Editing a nanobody against a bacterial glutamine amidotransferase domain

The target is a bacterial glutamine amidotransferase domain-containing protein.

Target sequence: METKKTIAIINDPQVTLGSIQPNDIDQIFAWEIDWKSLSPKDNYIVLGGHMGAYDTEEFPYLTSEKKWLRKVIPLGTKILGICLGAQLIADAMGGKAYLSDEIEFGFKKLEFHNNYDFLSKFENLSVFVWHRDTFTLPPDAELIATSEFPQIFKLFNTFALQFHPEITKELFDIWYNNDISKKELSKFNISQVRTHLANNEELIANGMNKLYEDWKNLKL

Starting nanobody, numbered sequentially along the chain: QVQLVESGGGLVQAGGSLRLSCAASGFTYFAPVMGWYRQAPGKQRELVAAIAFYGKTEYADFVKGRFTISRGNAKNTVYLQMNSLSVEDTAVYYCATGSPYRFDLDDMDYWGQGTQVTVSS

This is the structural model for those sequences.
């Protein structure tokens, strides 16, 4: 009996698994992948990045990644997309990723429209959002949760999360200190976000690892 | 903290070759953009070559196919292979990297100490 592998697809060399700790996750860089070698029977986490899903001229590997997503998602491949990963899934499957007029940033409560047991912990919890880009839903996608933007959708055996369940204080500081959009964040209370992360770091990490374990064990 | 360490400079006769190396640290996985710049005495520092994490490269016009930038297998080291060197290539060569979150091949925030390349005729 061979257990399914879980593979994290890294789209940005500065974006990691964050608070996800299990040792059973292989990591591969999207710009180095031989997409034909990837089994549709394995589990995948599609990680975020600073680029837009549409930035395919500048980042040509995103074209190959979206082509792969178009192939494997209808086959029932189990995929969890996070931030850019969610936007890539939407864009690949007939939605549209686009640049919003406003940045959504901070801890926000989501409005749930459907329930899935492995997502239930987020129904009463504020989640960390940080995005300029958003998306329209692909055809046949089930919208599960929203803020002022779509936040969770399901399509086949794929779940897409716009927010950052993997966030840690360390990741936030790396992203914030190096983000060219820092000036646009001046209208937000950065100190409050840092304090929330510091005070809730273990709770957030435990939530992400519970999410990962429940998602991995889903019978779909 | 970001740190860049160059090596491989030296004295070489015109027509010869050198290979410069730069090791980077202080990044999550590796530096997203790395480049080589050079500065001759009394001149401004100028781009020689740059490379992005996904393999895109840029070269200054004066390189004319003589130099090649590449990443090592470990990803945190970049090389500049310098062939067909001439006296005009004499300079201090600097390794550089930009913001971890920006892809600007010609806008660098962090610099190494430099390594001297001297081409004799």

All structures and binding effects here are computed, and only experiments could confirm them.

Round 1. Do we expect tighter or looser binding after the nanobody edits T28Q and R102Y?

Prediction: Looser. The binder's Thr28, in CDR1, hydrogen-bonds to target Gln14 and rests against it and Thr16, while Arg102, in CDR3, leans on target Ile180. The variant cannot be placed reliably, and we cannot tell which edit is responsible. The starting nanobody remains the working design.

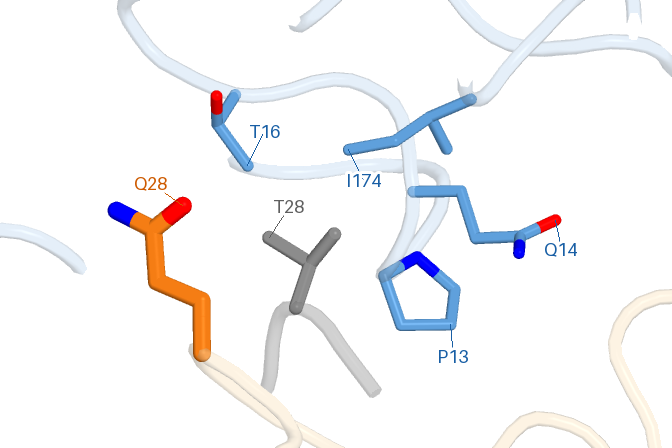
T28Q beside target Pro13, Gln14 and Thr16, with the old side chain gray, the new one orange and target residues blue. These views use one predicted model apiece and draw its polar contacts as dashes; the text goes by what most predictions agree on, which may be fewer bonds.

Round 2. Should we prioritize Y101A with F103R when choosing which binders to make?

Prediction: No, deprioritize it; computed binding falls. In CDR3, Tyr101 lies against target Gln14 and Asn178, whereas Phe103 only grazes target Glu58. Losing the tyrosine ring is a plausible cost, but the edits come together and yield no dependable structure. We keep neither.

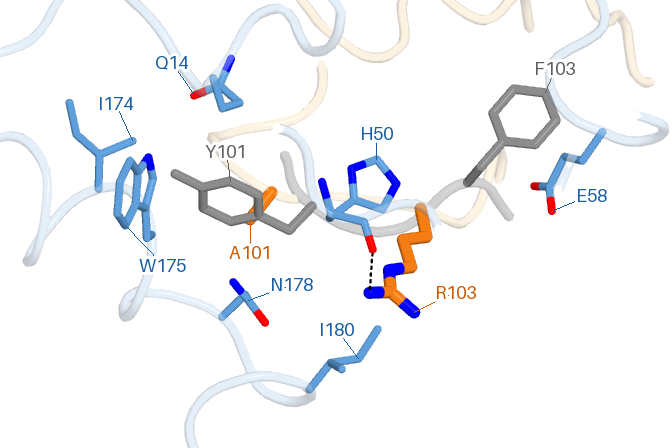
Y101A and F103R near target Gln14, His50, Glu58 and Asn178.

Round 3. Might P100G make this nanobody a weaker binder?

Prediction: Not weaker; stronger, in fact. Pro100 in CDR3 touches target Gln14 and Asn178, and glycine holds no lasting contact there. Yet the binder's neighboring Ser99 gains hydrogen bonds to target Gln14 and the Asn177 backbone, even as CDR1 gives up some contact with target Pro13 and Gln14. Proline restricts the backbone, so glycine may free the loop to settle more favorably. P100G enters the working design.

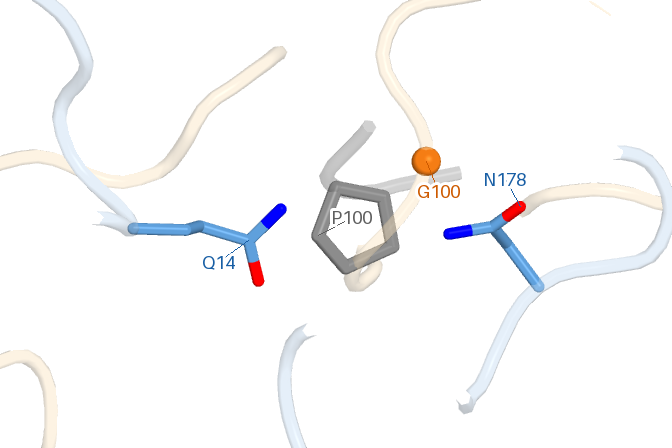
P100G beside target Gln14 and Asn178.

Round 4. A quick check on F53W with R102S: gain, loss, or wash?

Prediction: Wash. In CDR2, Trp53 preserves the phenylalanine's contacts with target Pro13 and Trp31, reaches His50 and Phe59, and hydrogen-bonds to Tyr61. The binder's Arg102 now has no stable partner, and serine merely brushes target Asp179. Meanwhile, binder Tyr29 loses its hold on target Ile10 and Pro13 and its hydrogen bond to Gln27, and picks up Ile174. Neither edit is adopted.

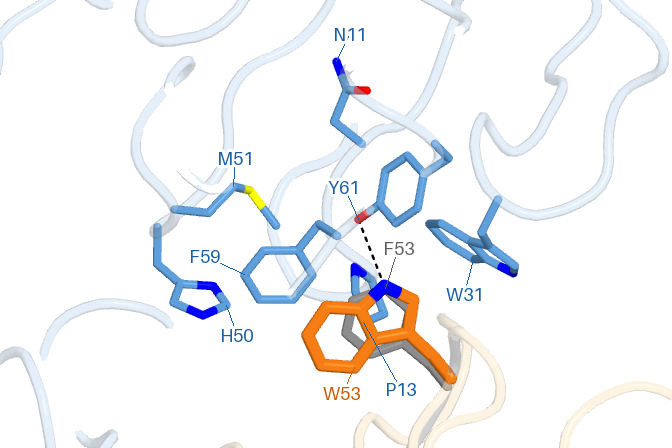
F53W among target Pro13, Trp31, His50, Phe59 and Tyr61.

Round 5. How does predicted affinity change with Y101R?

Prediction: It falls sharply. In the working design, Tyr101 hydrogen-bonds to target Asp12 and Gln14 and nestles against both, along with Pro13 and His50. Arginine might seem a good partner for an aspartate, but the variant has no trustworthy placement. A flexible, charged chain probably substitutes poorly for a flat ring tipped with a hydroxyl. Tyr101 stays.

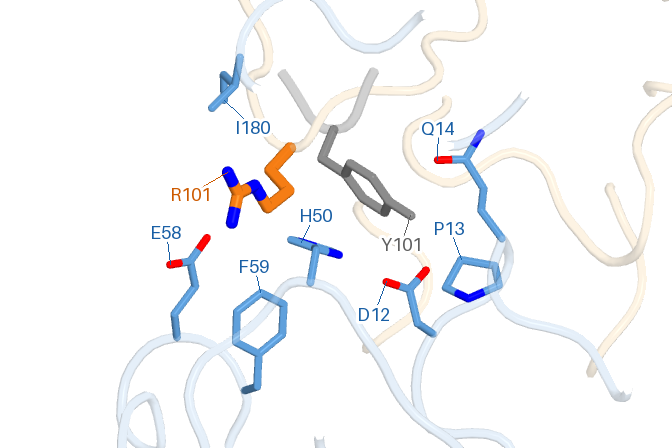
Y101R near target Asp12, Pro13, Gln14 and His50.

Round 6. Tighter or looser binding after Y54F?

Prediction: Much looser. Tyr54 in CDR2 sits against target Trp31, Glu58, Phe59 and Tyr61, and hydrogen-bonds to Glu58. Phenylalanine removes only the hydroxyl, yet no convincing complex emerges. This suggests that the site needs the polar tip as well as the ring, and we retain Tyr54.

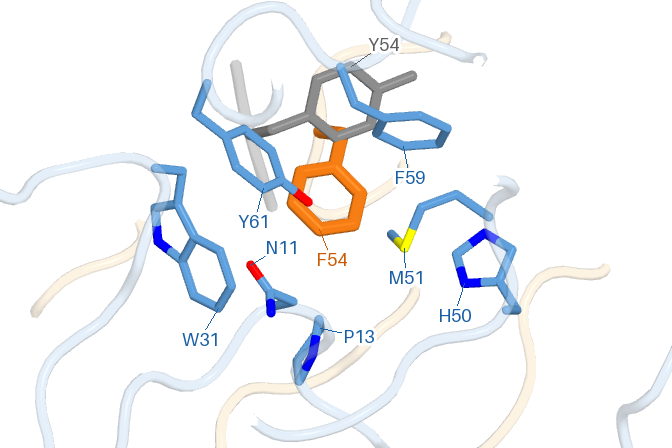
Y54F with target Trp31, Phe59 and Tyr61.

Round 7. Should K56E move up our list of binders to make?

Prediction: No, move it down; modelled binding falls steeply. Lys56 in CDR2 makes only glancing contact with target Glu58, but charges act over a distance. Glutamate would put one negative charge near another. Repulsion is a reasonable inference, although the variant's position on the target is uncertain. The edit is dropped.

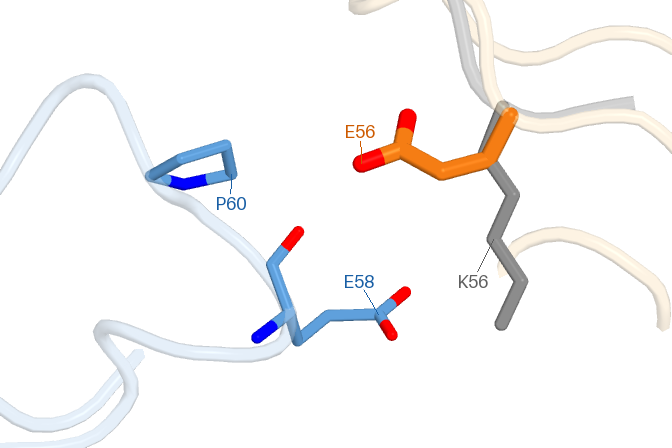
K56E, laid onto the earlier design's pose, near target Glu58 and Pro60.

Round 8. Can you tell me whether F53W on its own makes a weaker binder?

Prediction: Not weaker, just about equivalent. The binder's Trp53 again adds target His50, Phe59 and a hydrogen bond to Tyr61 to the existing Pro13 and Trp31 contacts. The contacts do not explain why this brings no benefit. The resemblance to round 4 also suggests that R102S matters little. The working design is unchanged.

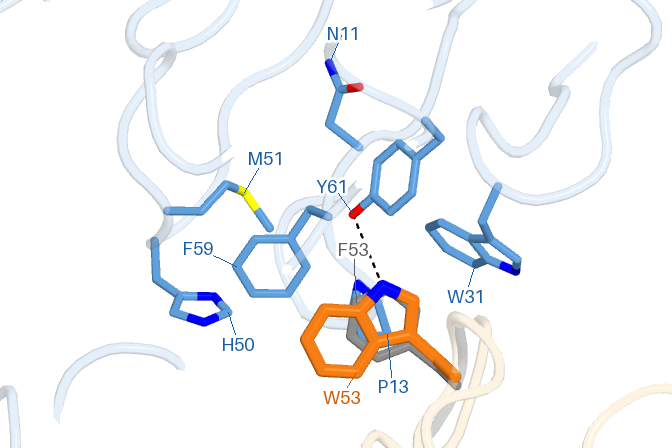
F53W beside target Pro13, Trp31, His50, Phe59 and Tyr61.

Round 9. F30I together with Y101G: gain, loss, or wash?

Prediction: Loss. In CDR1, Phe30 lies against target Phe29 and Trp31. Isoleucine keeps Phe29 and exchanges Trp31 for Pro13, with which it forms a backbone hydrogen bond. In CDR3, glycine surrenders the tyrosine's whole network around target Asp12, Pro13, Gln14 and His50. That looks like the greater cost, though this pair cannot prove it. We set the variant aside.

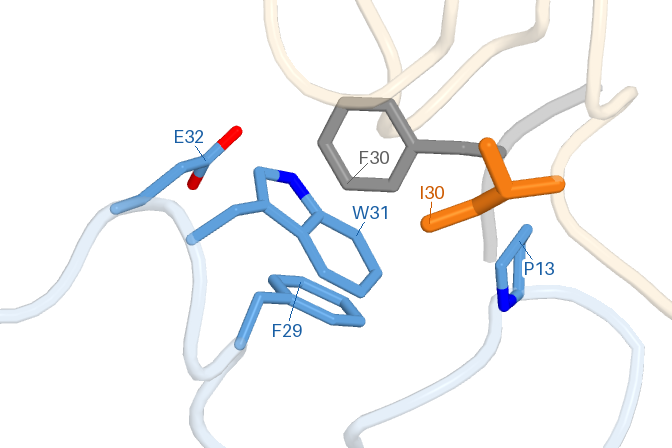
F30I near target Pro13, Phe29 and Trp31.

Round 10. What happens to predicted affinity with Y29F and F53V?

Prediction: It drops a long way. Tyr29 in CDR1 contacts target Ile10, Pro13, Thr16 and Phe29 and hydrogen-bonds to Gln27, while binder Phe53 covers target Pro13 and Trp31. One edit removes a hydroxyl and the other a ring. Either could hurt, and there is no reliable complex to inspect. Both are discarded.

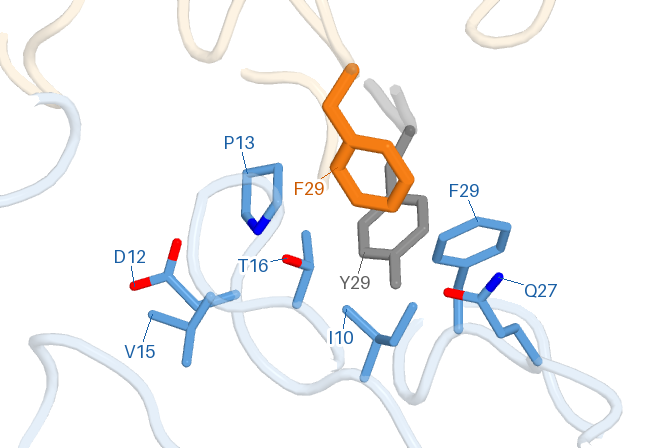
Y29F among target Ile10, Pro13, Thr16, Gln27 and Phe29.

Round 11. Would binding be tighter or looser after Y29I and P32T?

Prediction: Far looser. Both edits fall in CDR1, where Tyr29 has the contacts we just saw and Pro32 meets target Gln14. Isoleucine lacks the tyrosine's reach and hydroxyl, and threonine may relax a loop that proline braces. These remain guesses, since the variant's binding geometry is unresolved. Neither edit goes forward.

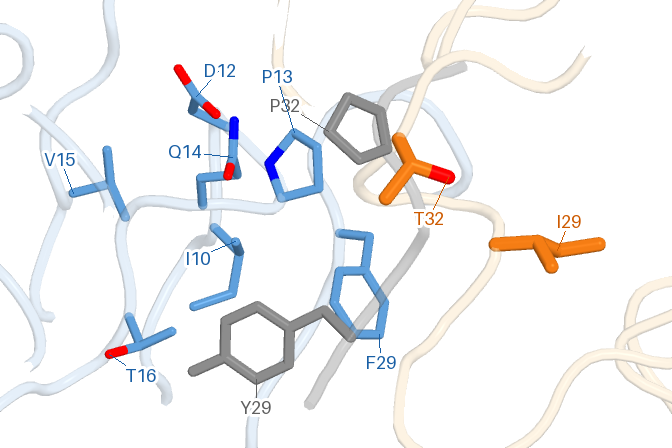
Y29I and P32T, laid onto the earlier design's pose, near target Ile10, Pro13, Gln14 and Phe29.

Round 12. Does F30I with Y101R deserve priority at the bench?

Prediction: No; expected binding falls. The binder's Ile30 again trades target Trp31 for Pro13. Its Arg101 hydrogen-bonds to target His50 and lies along His50 and Phe59, but the tyrosine's bonds to Asp12 and Gln14 are gone. The new partners apparently do not make up for the old ones, and the working design stands.

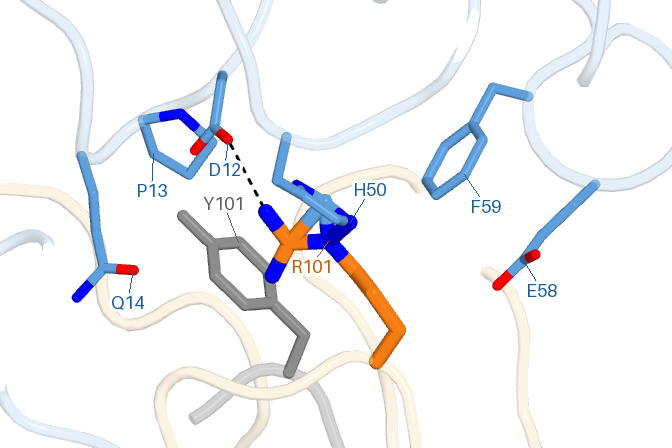
Y101R with target Asp12, Gln14, His50 and Phe59.

Round 13. Would you say that F30I with S99N weakens the binder?

Prediction: No, it strengthens it. Ile30 in CDR1 touches target Pro13 and Phe29, and the adjacent Tyr29 shifts from target Ile10, Pro13 and Thr16 to Gln14 and Ile174. In CDR3, Asn99 repeats the serine's hydrogen bonds to target Gln14 and Asn177. The contacts do not reveal which edit helps. The same CDR1 shift appears in rounds 9 and 12, which points to replacing Tyr101 as the likely trouble there. F30I and S99N join the working design.

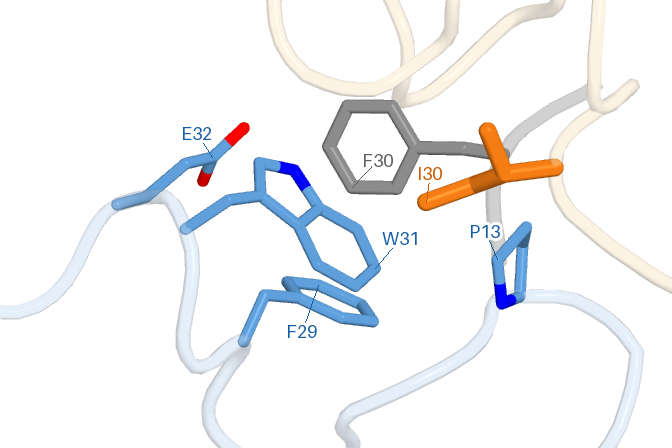
F30I beside target Pro13, Phe29, Trp31 and Glu32.

Round 14. A quick check on T28N with Y101T: gain, loss, or wash?

Prediction: Loss. The binder's Asn28 forms a hydrogen bond to target Glu170, which threonine only skims. Its Thr101, however, scarcely reaches target His50 and Glu58 and lacks the bonds to Asp12 and Gln14. Binder Asn99 also loses its bond to Gln14. A hydroxyl on so short a side chain seems unable to do the tyrosine's job. We take neither edit.

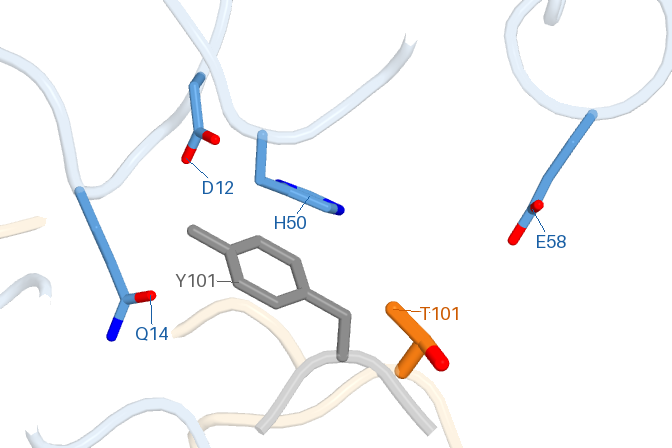
Y101T near target Asp12, Gln14, His50 and Glu58.

Round 15. How would you describe the change in predicted affinity from F53W with K56R?

Prediction: It rises. Binder Trp53 keeps target Pro13 and Trp31 and adds His50 and Phe59, while giving up Tyr61 and the backbone hydrogen bond to Trp31. Binder Arg56 maintains the salt bridge that lysine by now makes with target Glu58, and binder Tyr54 gains a hydrogen bond to that glutamate's backbone. Arginine's broad charged group may suit this spot. But although F53W alone is neutral in round 8, the surrounding design has changed, so credit belongs to the pair. Both enter the working design.

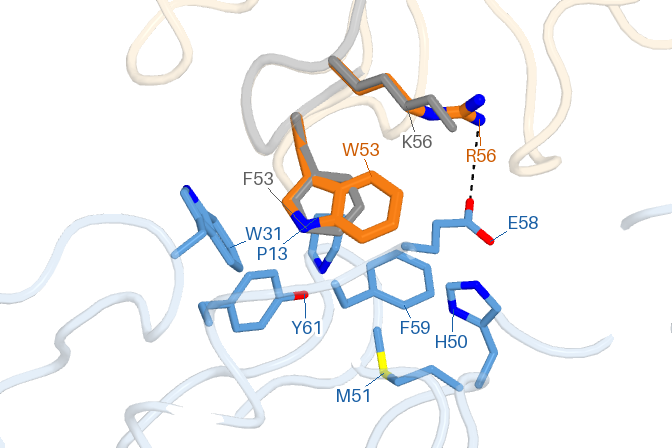
F53W and K56R with target Pro13, Trp31, His50, Glu58 and Phe59.

Round 16. Tighter or looser after N99G and Y101G?

Prediction: Looser by a wide margin. The binder's Asn99 bonds to target Gln14 and Asn177, and its Tyr101 to target Asp12 and Gln14. With glycines, only a faint touch between position 99 and Gln14 survives. Three consecutive glycines may also leave CDR3 too mobile. Both edits are rejected.

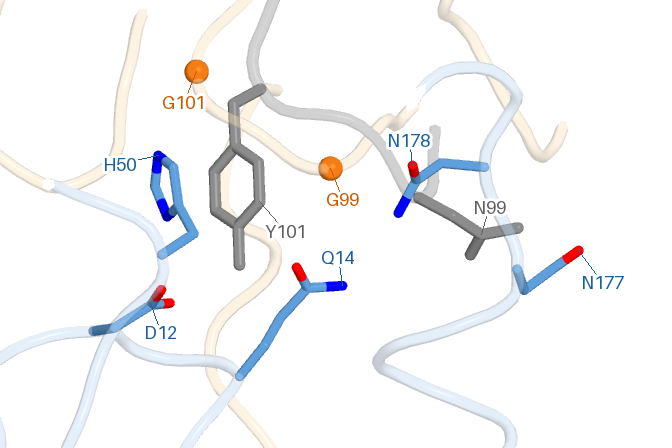
N99G and Y101G near target Asp12, Gln14, His50 and Asn177.

Round 17. Should we prioritize a binder carrying W53F and N99G?

Prediction: No, deprioritize it; computed binding falls. Binder Phe53 regains its backbone hydrogen bond to target Trp31 but lets go of His50 and Phe59. Binder Gly99 keeps the backbone bond to target Gln14 but loses Asn177. Either smaller residue could contribute, and we keep the working design.

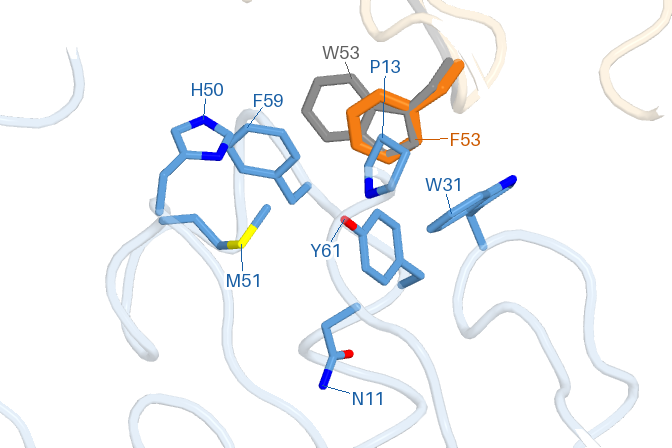
W53F among target Pro13, Trp31, His50 and Phe59.

The best design overall is the one from round 15, carrying F30I, F53W, K56R, S99N and P100G. It is predicted to bind far better than the start, with moderate confidence in the modelled interface.

Its sequence: QVQLVESGGGLVQAGGSLRLSCAASGFTYIAPVMGWYRQAPGKQRELVAAIAWYGRTEYADFVKGRFTISRGNAKNTVYLQMNSLSVEDTAVYYCATGNGYRFDLDDMDYWGQGTQVTVSS

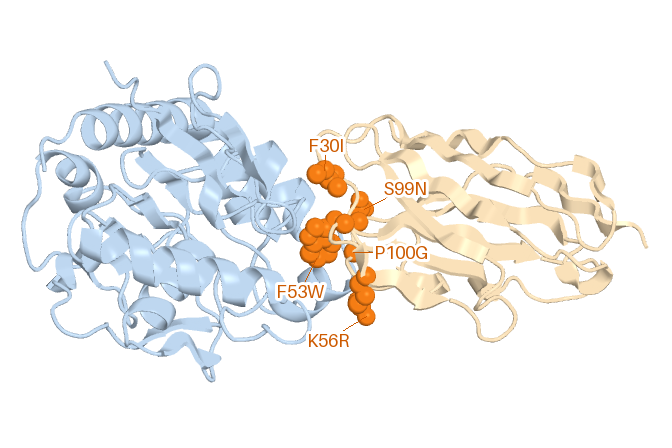
The final complex, with the target pale blue, the binder pale orange and the side chains that differ from the start as orange spheres.

So what does this target want from a binder? The predictions most clearly favor two tyrosines, each combining a ring with hydrogen bonding: Tyr101 against target Asp12, Gln14 and His50, and Tyr54 against target Glu58 and the aromatic patch of Trp31, Phe59 and Tyr61. Beside Tyr54, they favor a large aromatic at binder position 53 and a positive charge at 56, with tryptophan and arginine the best pairing tried. In CDR3 they favor glycine at 100, next to an asparagine at 99 that reaches target Asn177. That asparagine succeeds together with isoleucine at 30, which supplies a nonpolar surface for target Pro13, Phe29 and Trp31. Binder Tyr29 and Pro32 seem worth preserving, though the evidence comes only from paired edits.

The predictions argue against removing the hydroxyl at binder position 54, putting a negative charge at 56, exchanging Tyr101 for a small or positively charged residue, and extending the glycine at 100 into a run of three.